Client: My site on the Anaerolineae protein GrpE sets a few greasy side chains among many charged ones. How can a nanobody cover the former without stranding the latter away from water?

The GrpE sequence: MLKSKKDSNNDPAHEEGETIPEEEKLHPTDGTASDQDTETAEETQETTDEQAQLMAELNEARAEAQEYLDGWQRARAEFANYKKRVERENQDSYKRVTGDILSRYLNVIDDLELALKEQPQEGDAGAWAKGIELIYQKLLGMLETEGVKRIQAEGETFDPLLHEALSHEESSEHEDGQIIDVIRQGYKMDERVLRPALVRVAK

The starting nanobody: EVQLVESGGGQVETGGSLRLSCQASGSISSIFLMAWFRQRPGKEREFVATIIRSLGTKTYGSSVKGRFTISRDNAKSTVYLQMNSLKPEDTAVYYCYALYGQSASWGQGTQVTVSS

Modelled complex:
Amino acid sequence: MLKSKKDSNNDPAHEEGETIPEEEKLHPTDGTASDQDTETAEETQETTDEQAQLMAELNEARAEAQEYLDGWQRARAEFANYKKRVERENQDSYKRVTGDILSRYLNVIDDLELALKEQPQEGDAGAWAKGIELIYQKLLGMLETEGVKRIQAEGETFDPLLHEALSHEESSEHEDGQIIDVIRQGYKMDERVLRPALVRVAK
Amino acid sequence: EVQLVESGGGQVETGGSLRLSCQASGSISSIFLMAWFRQRPGKEREFVATIIRSLGTKTYGSSVKGRFTISRDNAKSTVYLQMNSLKPEDTAVYYCYALYGQSASWGQGTQVTVSS
Repeated sequence: MLKSKKDSNNDPAHEEGETIPEEEKLHPTDGTASDQDTETAEETQETTDEQAQLMAELNEARAEAQEYLDGWQRARAEFANYKKRVERENQDSYKRVTGDILSRYLNVIDDLELALKEQPQEGDAGAWAKGIELIYQKLLGMLETEGVKRIQAEGETFDPLLHEALSHEESSEHEDGQIIDVIRQGYKMDERVLRPALVRVAK
Repeated sequence: EVQLVESGGGQVETGGSLRLSCQASGSISSIFLMAWFRQRPGKEREFVATIIRSLGTKTYGSSVKGRFTISRDNAKSTVYLQMNSLKPEDTAVYYCYALYGQSASWGQGTQVTVSS
């Protein structure tokens, strides 16, 4: 059985710590409204062009970073979904394998049940039989711990999902479709029928 | 796989007796129960008797209870059906049946005819 892993940590919706380079500040052109400095205007123009180029490169890098962040968030969600699916599949696989193994031993349980129906009640033999009954009850408890329960069939109406008919017989004591007798007990594990109850059905 | 061979069928008068045999071979240790079914002319197959391998627990159909007896010989892997007080309505092909796991095997059938 694989160890269960904890889910990924909470979604870091935003990462603090992206360092934005401090923009270089232009020296403001100081002067009156009509002060014209061609040399200053040319430097301002070149500096503005260089700043525009740097800003464009910055914006492109930021867009690319955002695209990677979006991709990372999708990948993390997909991985979280994958982990949940794998955990569910592992649990389903465990139940399937456990059911297959336990199904192989149901015939031993059948034999114990039949033997106990004829158990002596008194004396040393009765005391011994009570001990066997306790062992049988312990075995049933272990099955129940794994989710294996007996299918109710005595006195019930035949249900082909739970029961298998050995025969359909006329009966004056039972209504059509009622179970006359249980020949072999059935068992289920949750919704999975490991073995249907084998029954005689009235018609 | 389990193979089944019936024998012992035949003709008998009303009130008579017959004993059917069914020998199993193959994977016989996997057998949970063996049974007899019969199919009367124009009718569906019906249950006659069963015997559970482990403890020999027996169950009978209501129409044969008290008249038929199922028994076994584990050393020969054989199941018997002793049919007493036979009636014309017991005329049928009798089939041996074995259940092992959730699989089943049928014999070829043996004819029993009860004359008036």

Consultant: The site spans a helix, around L114, and strands bearing L166, I183 and R184. The structures and binding changes I describe are computed predictions, not observations. Numbering is sequential along each chain, with no antibody scheme. Changes are always in the nanobody, and the residues they touch are GrpE's. Each candidate is compared with the baseline, the best design so far.

Client: In CDR2, I52 rests on GrpE's L114. What does I52R do?

Consultant: It is expected to reduce affinity. Arginine keeps L114 and hydrogen-bonds to the I183 backbone, but the nanobody's F47 loses L166. The new bond may not repay that loss.

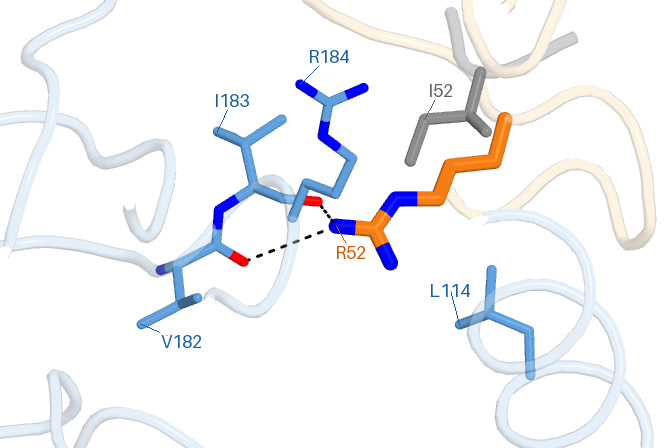
I52R near GrpE's L114 and I183, with the old side chain gray, the new one orange and target residues blue. Each close-up shows one of several predicted models, with close polar atoms joined by dashes; some don't hold up in repeat predictions, and the text doesn't count them.

Client: And G101S in CDR3, where glycine's backbone hydrogen-bonds to R184?

Consultant: Expect a large reduction in affinity. No reliable binding arrangement emerges; perhaps the loop depends on glycine's flexibility.

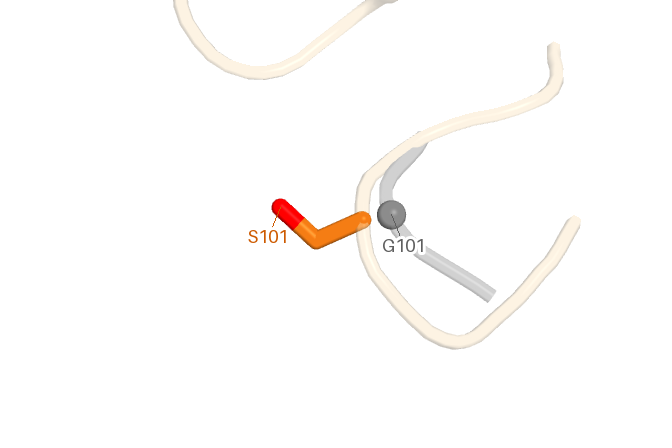
G101S, with no target residue near enough to draw.

Client: Take I52N, S54Y, T59Y and G101W together. The old residues touch L114, D111, R200 and R184, respectively.

Consultant: Affinity is expected to fall sharply. The nanobody's placement becomes uncertain, and no single change can be blamed.

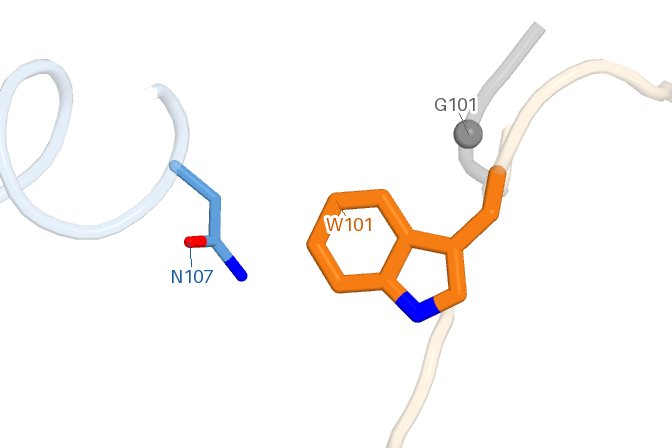
G101W near GrpE's N107, overlaid on the baseline's pose.

Client: What about F32Y, I52R and S54I? F32, in CDR1, lies against D110 and R184, I52 touches L114, and S54 hydrogen-bonds to D111.

Consultant: These are expected to enhance affinity and become the baseline. The nanobody shifts: Y32 keeps R184, R52 holds L114 and bonds to the I183 backbone, and I54 covers D111 and A115. Its framework E44 reaches GrpE's H168, while F47 loses contacts. More nonpolar cover on the helix may help, but the credit is shared.

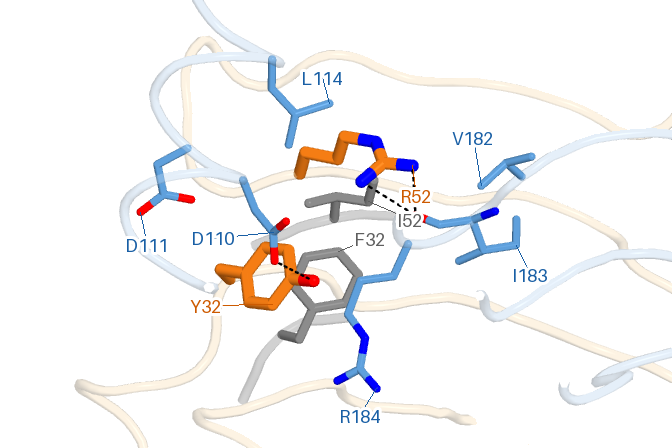
F32Y and I52R near GrpE's D110, L114, I183 and R184.

Client: Suppose R52I restores isoleucine, in place of the arginine touching L114 and I183?

Consultant: That is expected to reduce affinity. L114 stays covered, but the pose moves and the nanobody's Y32 takes over bonding to the I183 backbone. Arginine evidently pays only in the company of Y32, I54 or both.

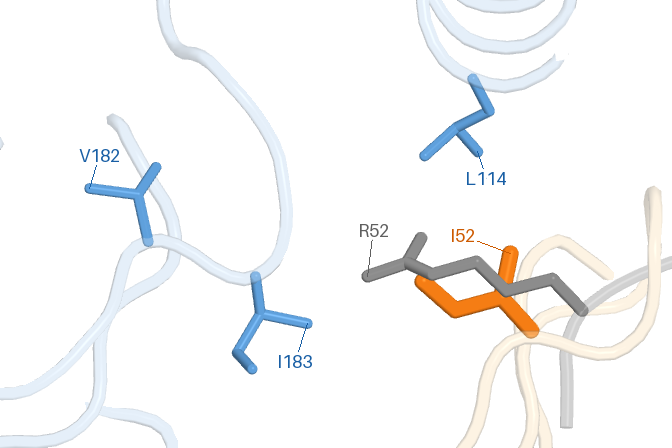
R52I near GrpE's L114, V182 and I183.

Client: How about L33F, R53I and Q102L? L33 grazes I183, R53 forms a salt bridge with D111, and Q102 brushes GrpE's S103.

Consultant: They are expected to reduce affinity greatly. F33 meets I183 and L102 meets S103, but I53 has no lasting partner. The nanobody's R52 leaves the I183 backbone for D111, so disrupted polar pairing may outweigh the added packing.

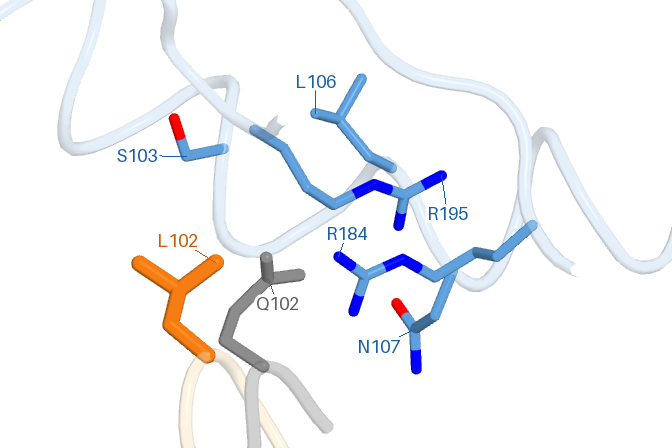
Q102L near GrpE's S103, N107 and R184.

Client: L55, in CDR2, leans on E118. What happens with L55P?

Consultant: A steep drop in affinity is expected. Proline still touches E118, but the nanobody's R52 now sits near GrpE's K117, another positive charge. The rigid ring may distort the loop.

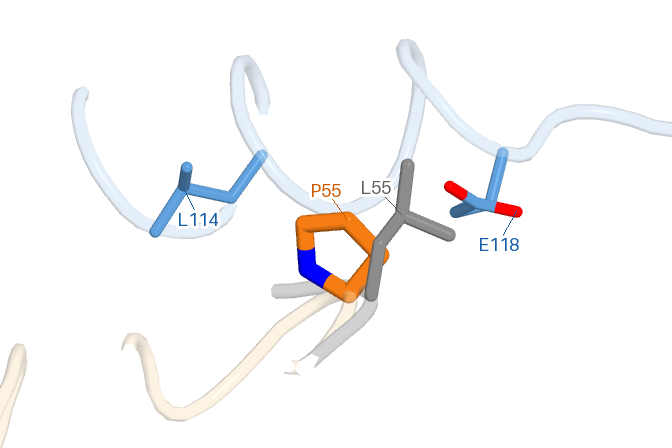
L55P near GrpE's L114 and E118, with the old binder overlaid on the new pose.

Client: Consider Y32L, I54N, T57K and Q102S. Y32 touches R184, I54 covers D111 and A115, and T57 and Q102 just reach E118 and S103.

Consultant: The set is expected to reduce affinity severely. With no dependable pose, contacts cannot explain why.

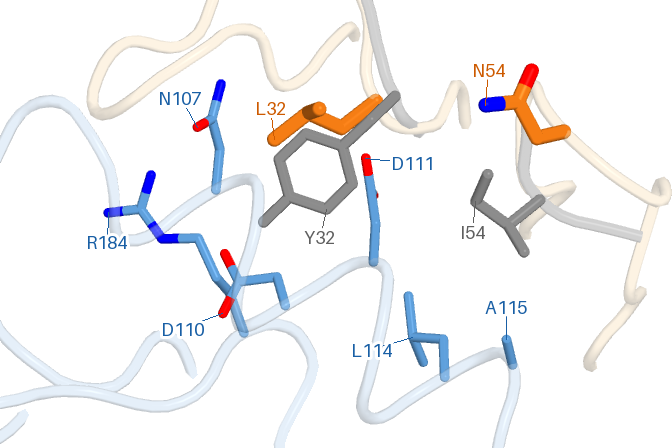
Y32L and I54N near GrpE's D111, A115 and R184, overlaid on the baseline's pose.

Client: And I54H alone, at that isoleucine over D111 and A115?

Consultant: Expected affinity is much lower. Histidine only skims both residues, suggesting that a flat polar ring fits this helix less snugly than isoleucine.

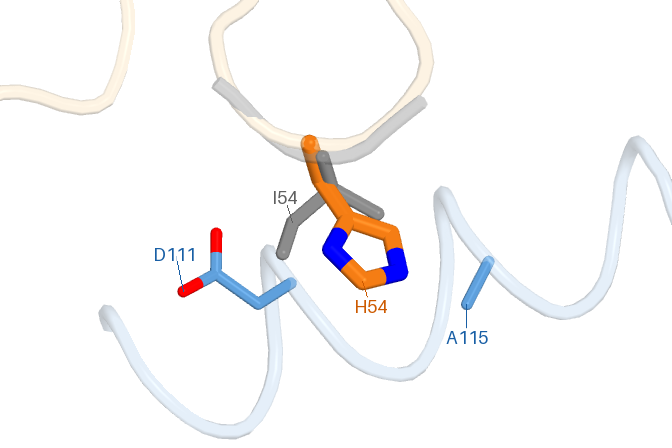
I54H near GrpE's D111 and A115.

Client: What of Y32L, R52I, I54V and T57V? Y32 contacts R184, R52 contacts L114 and I183, I54 covers D111 and A115, and T57 grazes E118.

Consultant: They are expected to reduce affinity heavily, leaving no trustworthy pose. Removing arginine is already unfavorable here, though the other changes may contribute.

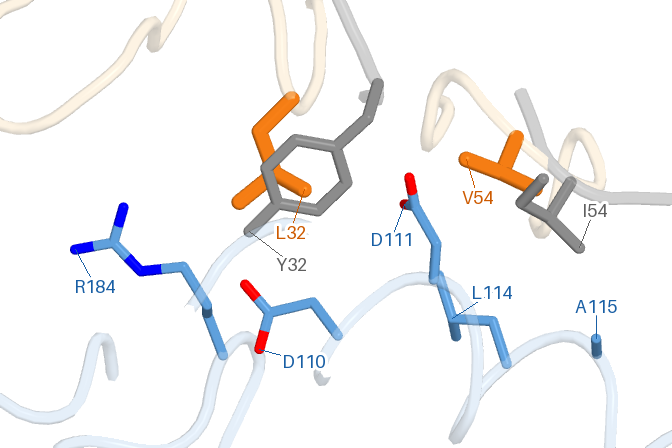
Y32L and I54V near GrpE's D111, A115 and R184.

Client: How do Y32K, R52Q and G101D fare? Y32 rests on R184, R52 holds L114 and I183, and G101 now lightly touches N107.

Consultant: A large loss of affinity is expected. K32 forms salt bridges with D110 and D111, and D101 bonds to N107, but Q52 keeps only L114. Exposed salt bridges compete with water and may not replace the grip on I183 and R184.

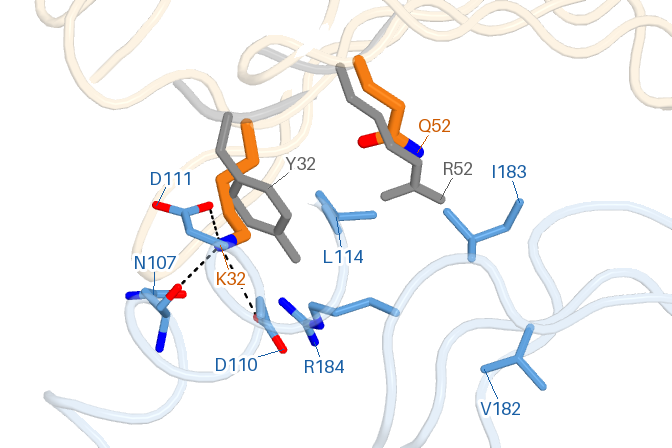
Y32K and R52Q near GrpE's D110, D111, L114 and I183.

Client: Take R52K, I54V, L55P and G101V. R52 meets L114 and I183, I54 meets D111 and A115, L55 meets E118, and G101 skims N107.

Consultant: Affinity is expected to drop a long way, and the pose is unresolved. Proline, costly by itself, is one suspect.

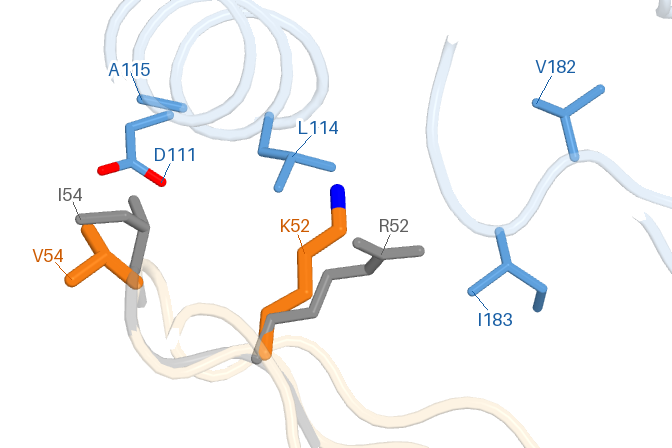
R52K and I54V near GrpE's D111, L114 and I183, overlaid on the baseline's pose.

Client: L33 makes only glancing contact with I183. What does L33S do?

Consultant: It is expected to reduce affinity sharply. Serine has no stable contact, and the nanobody's R52 again swaps the I183 backbone for D111. Leucine may help position that neighboring loop.

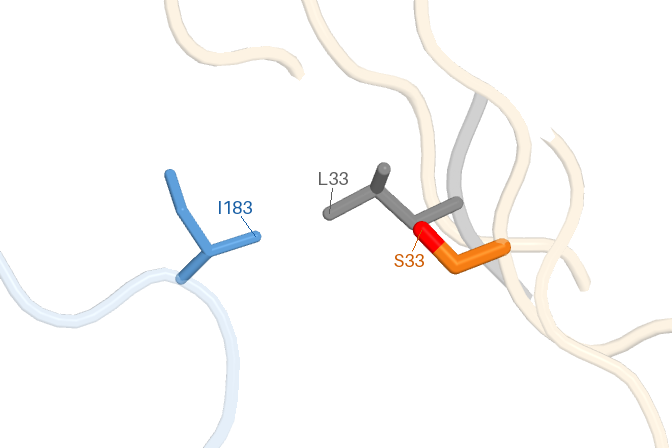
L33S near GrpE's I183.

Client: And L55N, replacing the leucine against E118?

Consultant: This is expected to enhance affinity, so it joins the baseline. Asparagine packs against L114 and hydrogen-bonds to its backbone, plausibly anchoring the loop. The nanobody's Y32 and I54 also reach L114, and its Y60 backbone bonds to R200, although the H168 contact goes.

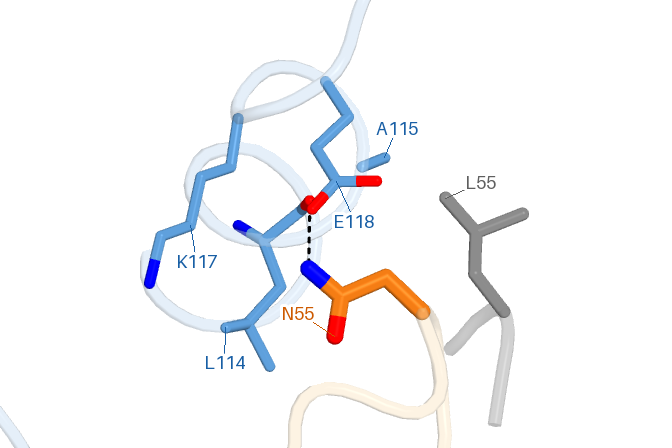
L55N near GrpE's L114, A115 and E118.

Client: What about R52V, R53Y, N55Y and G101N? R52 and N55 bond to the I183 and L114 backbones, R53 pairs with D111, and G101's backbone bonds to R184.

Consultant: They are expected to reduce affinity greatly. Y55 spreads over L114, A115 and E118, V52 keeps L114 and N101 keeps the R184 bond. But the other backbone bonds and the salt bridge vanish, which probably outweighs the broader packing.

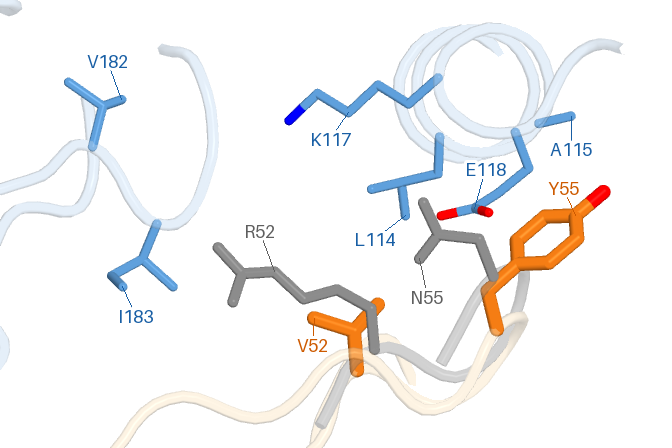
N55Y and R52V near GrpE's L114, E118 and I183.

Client: Consider L33M, T57A, Q102D and A104K. L33 and Q102 brush I183 and S103, while T57 and A104 have no lasting contact.

Consultant: The group is expected to enhance affinity and becomes the baseline. M33 packs against both L166 and I183, and K104 forms a salt bridge with E164. D102 only grazes R184 and R195, and A57 stays free. Methionine's reach and the charge pair are plausible contributors, though neither is isolated.

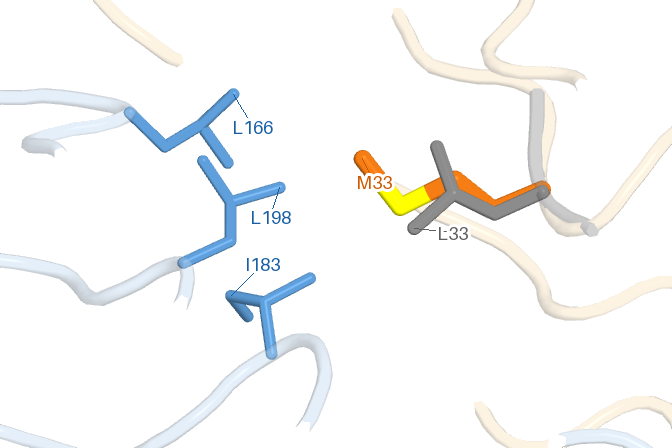
L33M near GrpE's L166, I183 and L198.

Client: N55 holds L114 and its backbone. What about N55I?

Consultant: Expect a large reduction in affinity. Isoleucine touches D111, L114 and A115 but cannot make the side-chain hydrogen bond, and the nanobody's M33 and R52 lose packing on I183. That bond seems worth more than extra nonpolar surface.

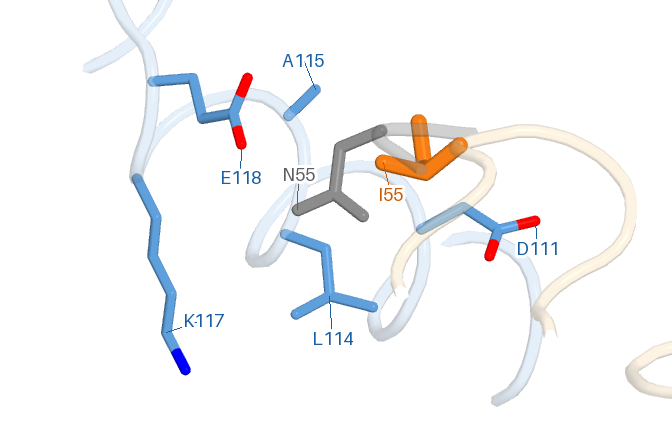
N55I near GrpE's D111, L114 and A115.

Client: And I54H, T59D and G101D? I54 covers D111, L114 and A115, T59 rests on I183 and R200, and G101 bonds to R184.

Consultant: Affinity is expected to fall steeply. H54 bonds to D111 but leaves L114 and A115, while D101 keeps R184 and adds N107. D59 approaches the likewise negative D181. Lost packing and repulsion could both matter.

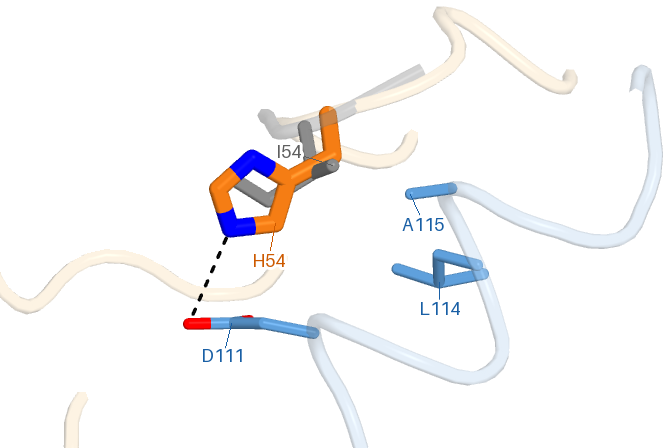
I54H near GrpE's D111, L114 and A115.

Client: Which design comes out best?

Consultant: The one carrying F32Y, L33M, I52R, S54I, L55N, T57A, Q102D and A104K. It has a confidently modelled interface and is expected to enhance affinity greatly over the start.

Its sequence: EVQLVESGGGQVETGGSLRLSCQASGSISSIYMMAWFRQRPGKEREFVATIRRINGAKTYGSSVKGRFTISRDNAKSTVYLQMNSLKPEDTAVYYCYALYGDSKSWGQGTQVTVSS

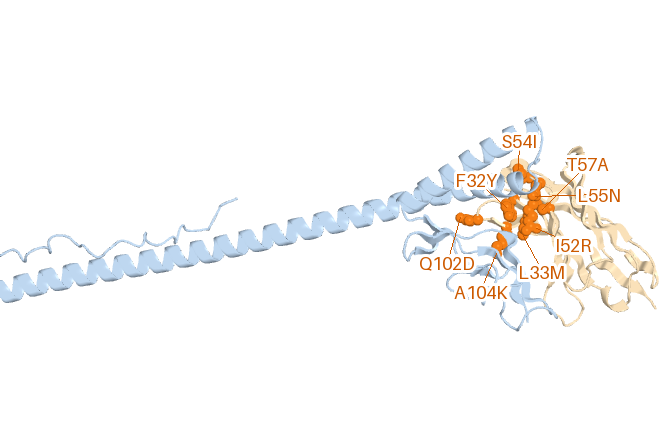
The final complex, with GrpE pale blue, the nanobody pale orange and side chains that differ from the start as orange spheres.

Client: So what does this target want from a binder?

Consultant: The predictions favor nonpolar cover held in place by hydrogen bonds to GrpE's backbone. On the helix, they favor isoleucine at nanobody position 54 over L114 and A115, and asparagine at 55 bonding to L114. Arginine at 52, alongside Y32 and I54, links L114 to I183, while R53 offers D111 a counter-charge.

On the strands, they favor a long nonpolar side chain at 33, the nanobody's aromatic F37, F47 and Y97 around GrpE's L166, and glycine at 101 against R184. Lysine at 104 suits E164, though the evidence comes only from a group of changes.

They disfavor serine at 33 or 101, histidine at 54, proline or isoleucine at 55, and probably an acid facing D181. New salt bridges or broader packing appear to be a poor trade when they cost the backbone bonds to L114 and I183.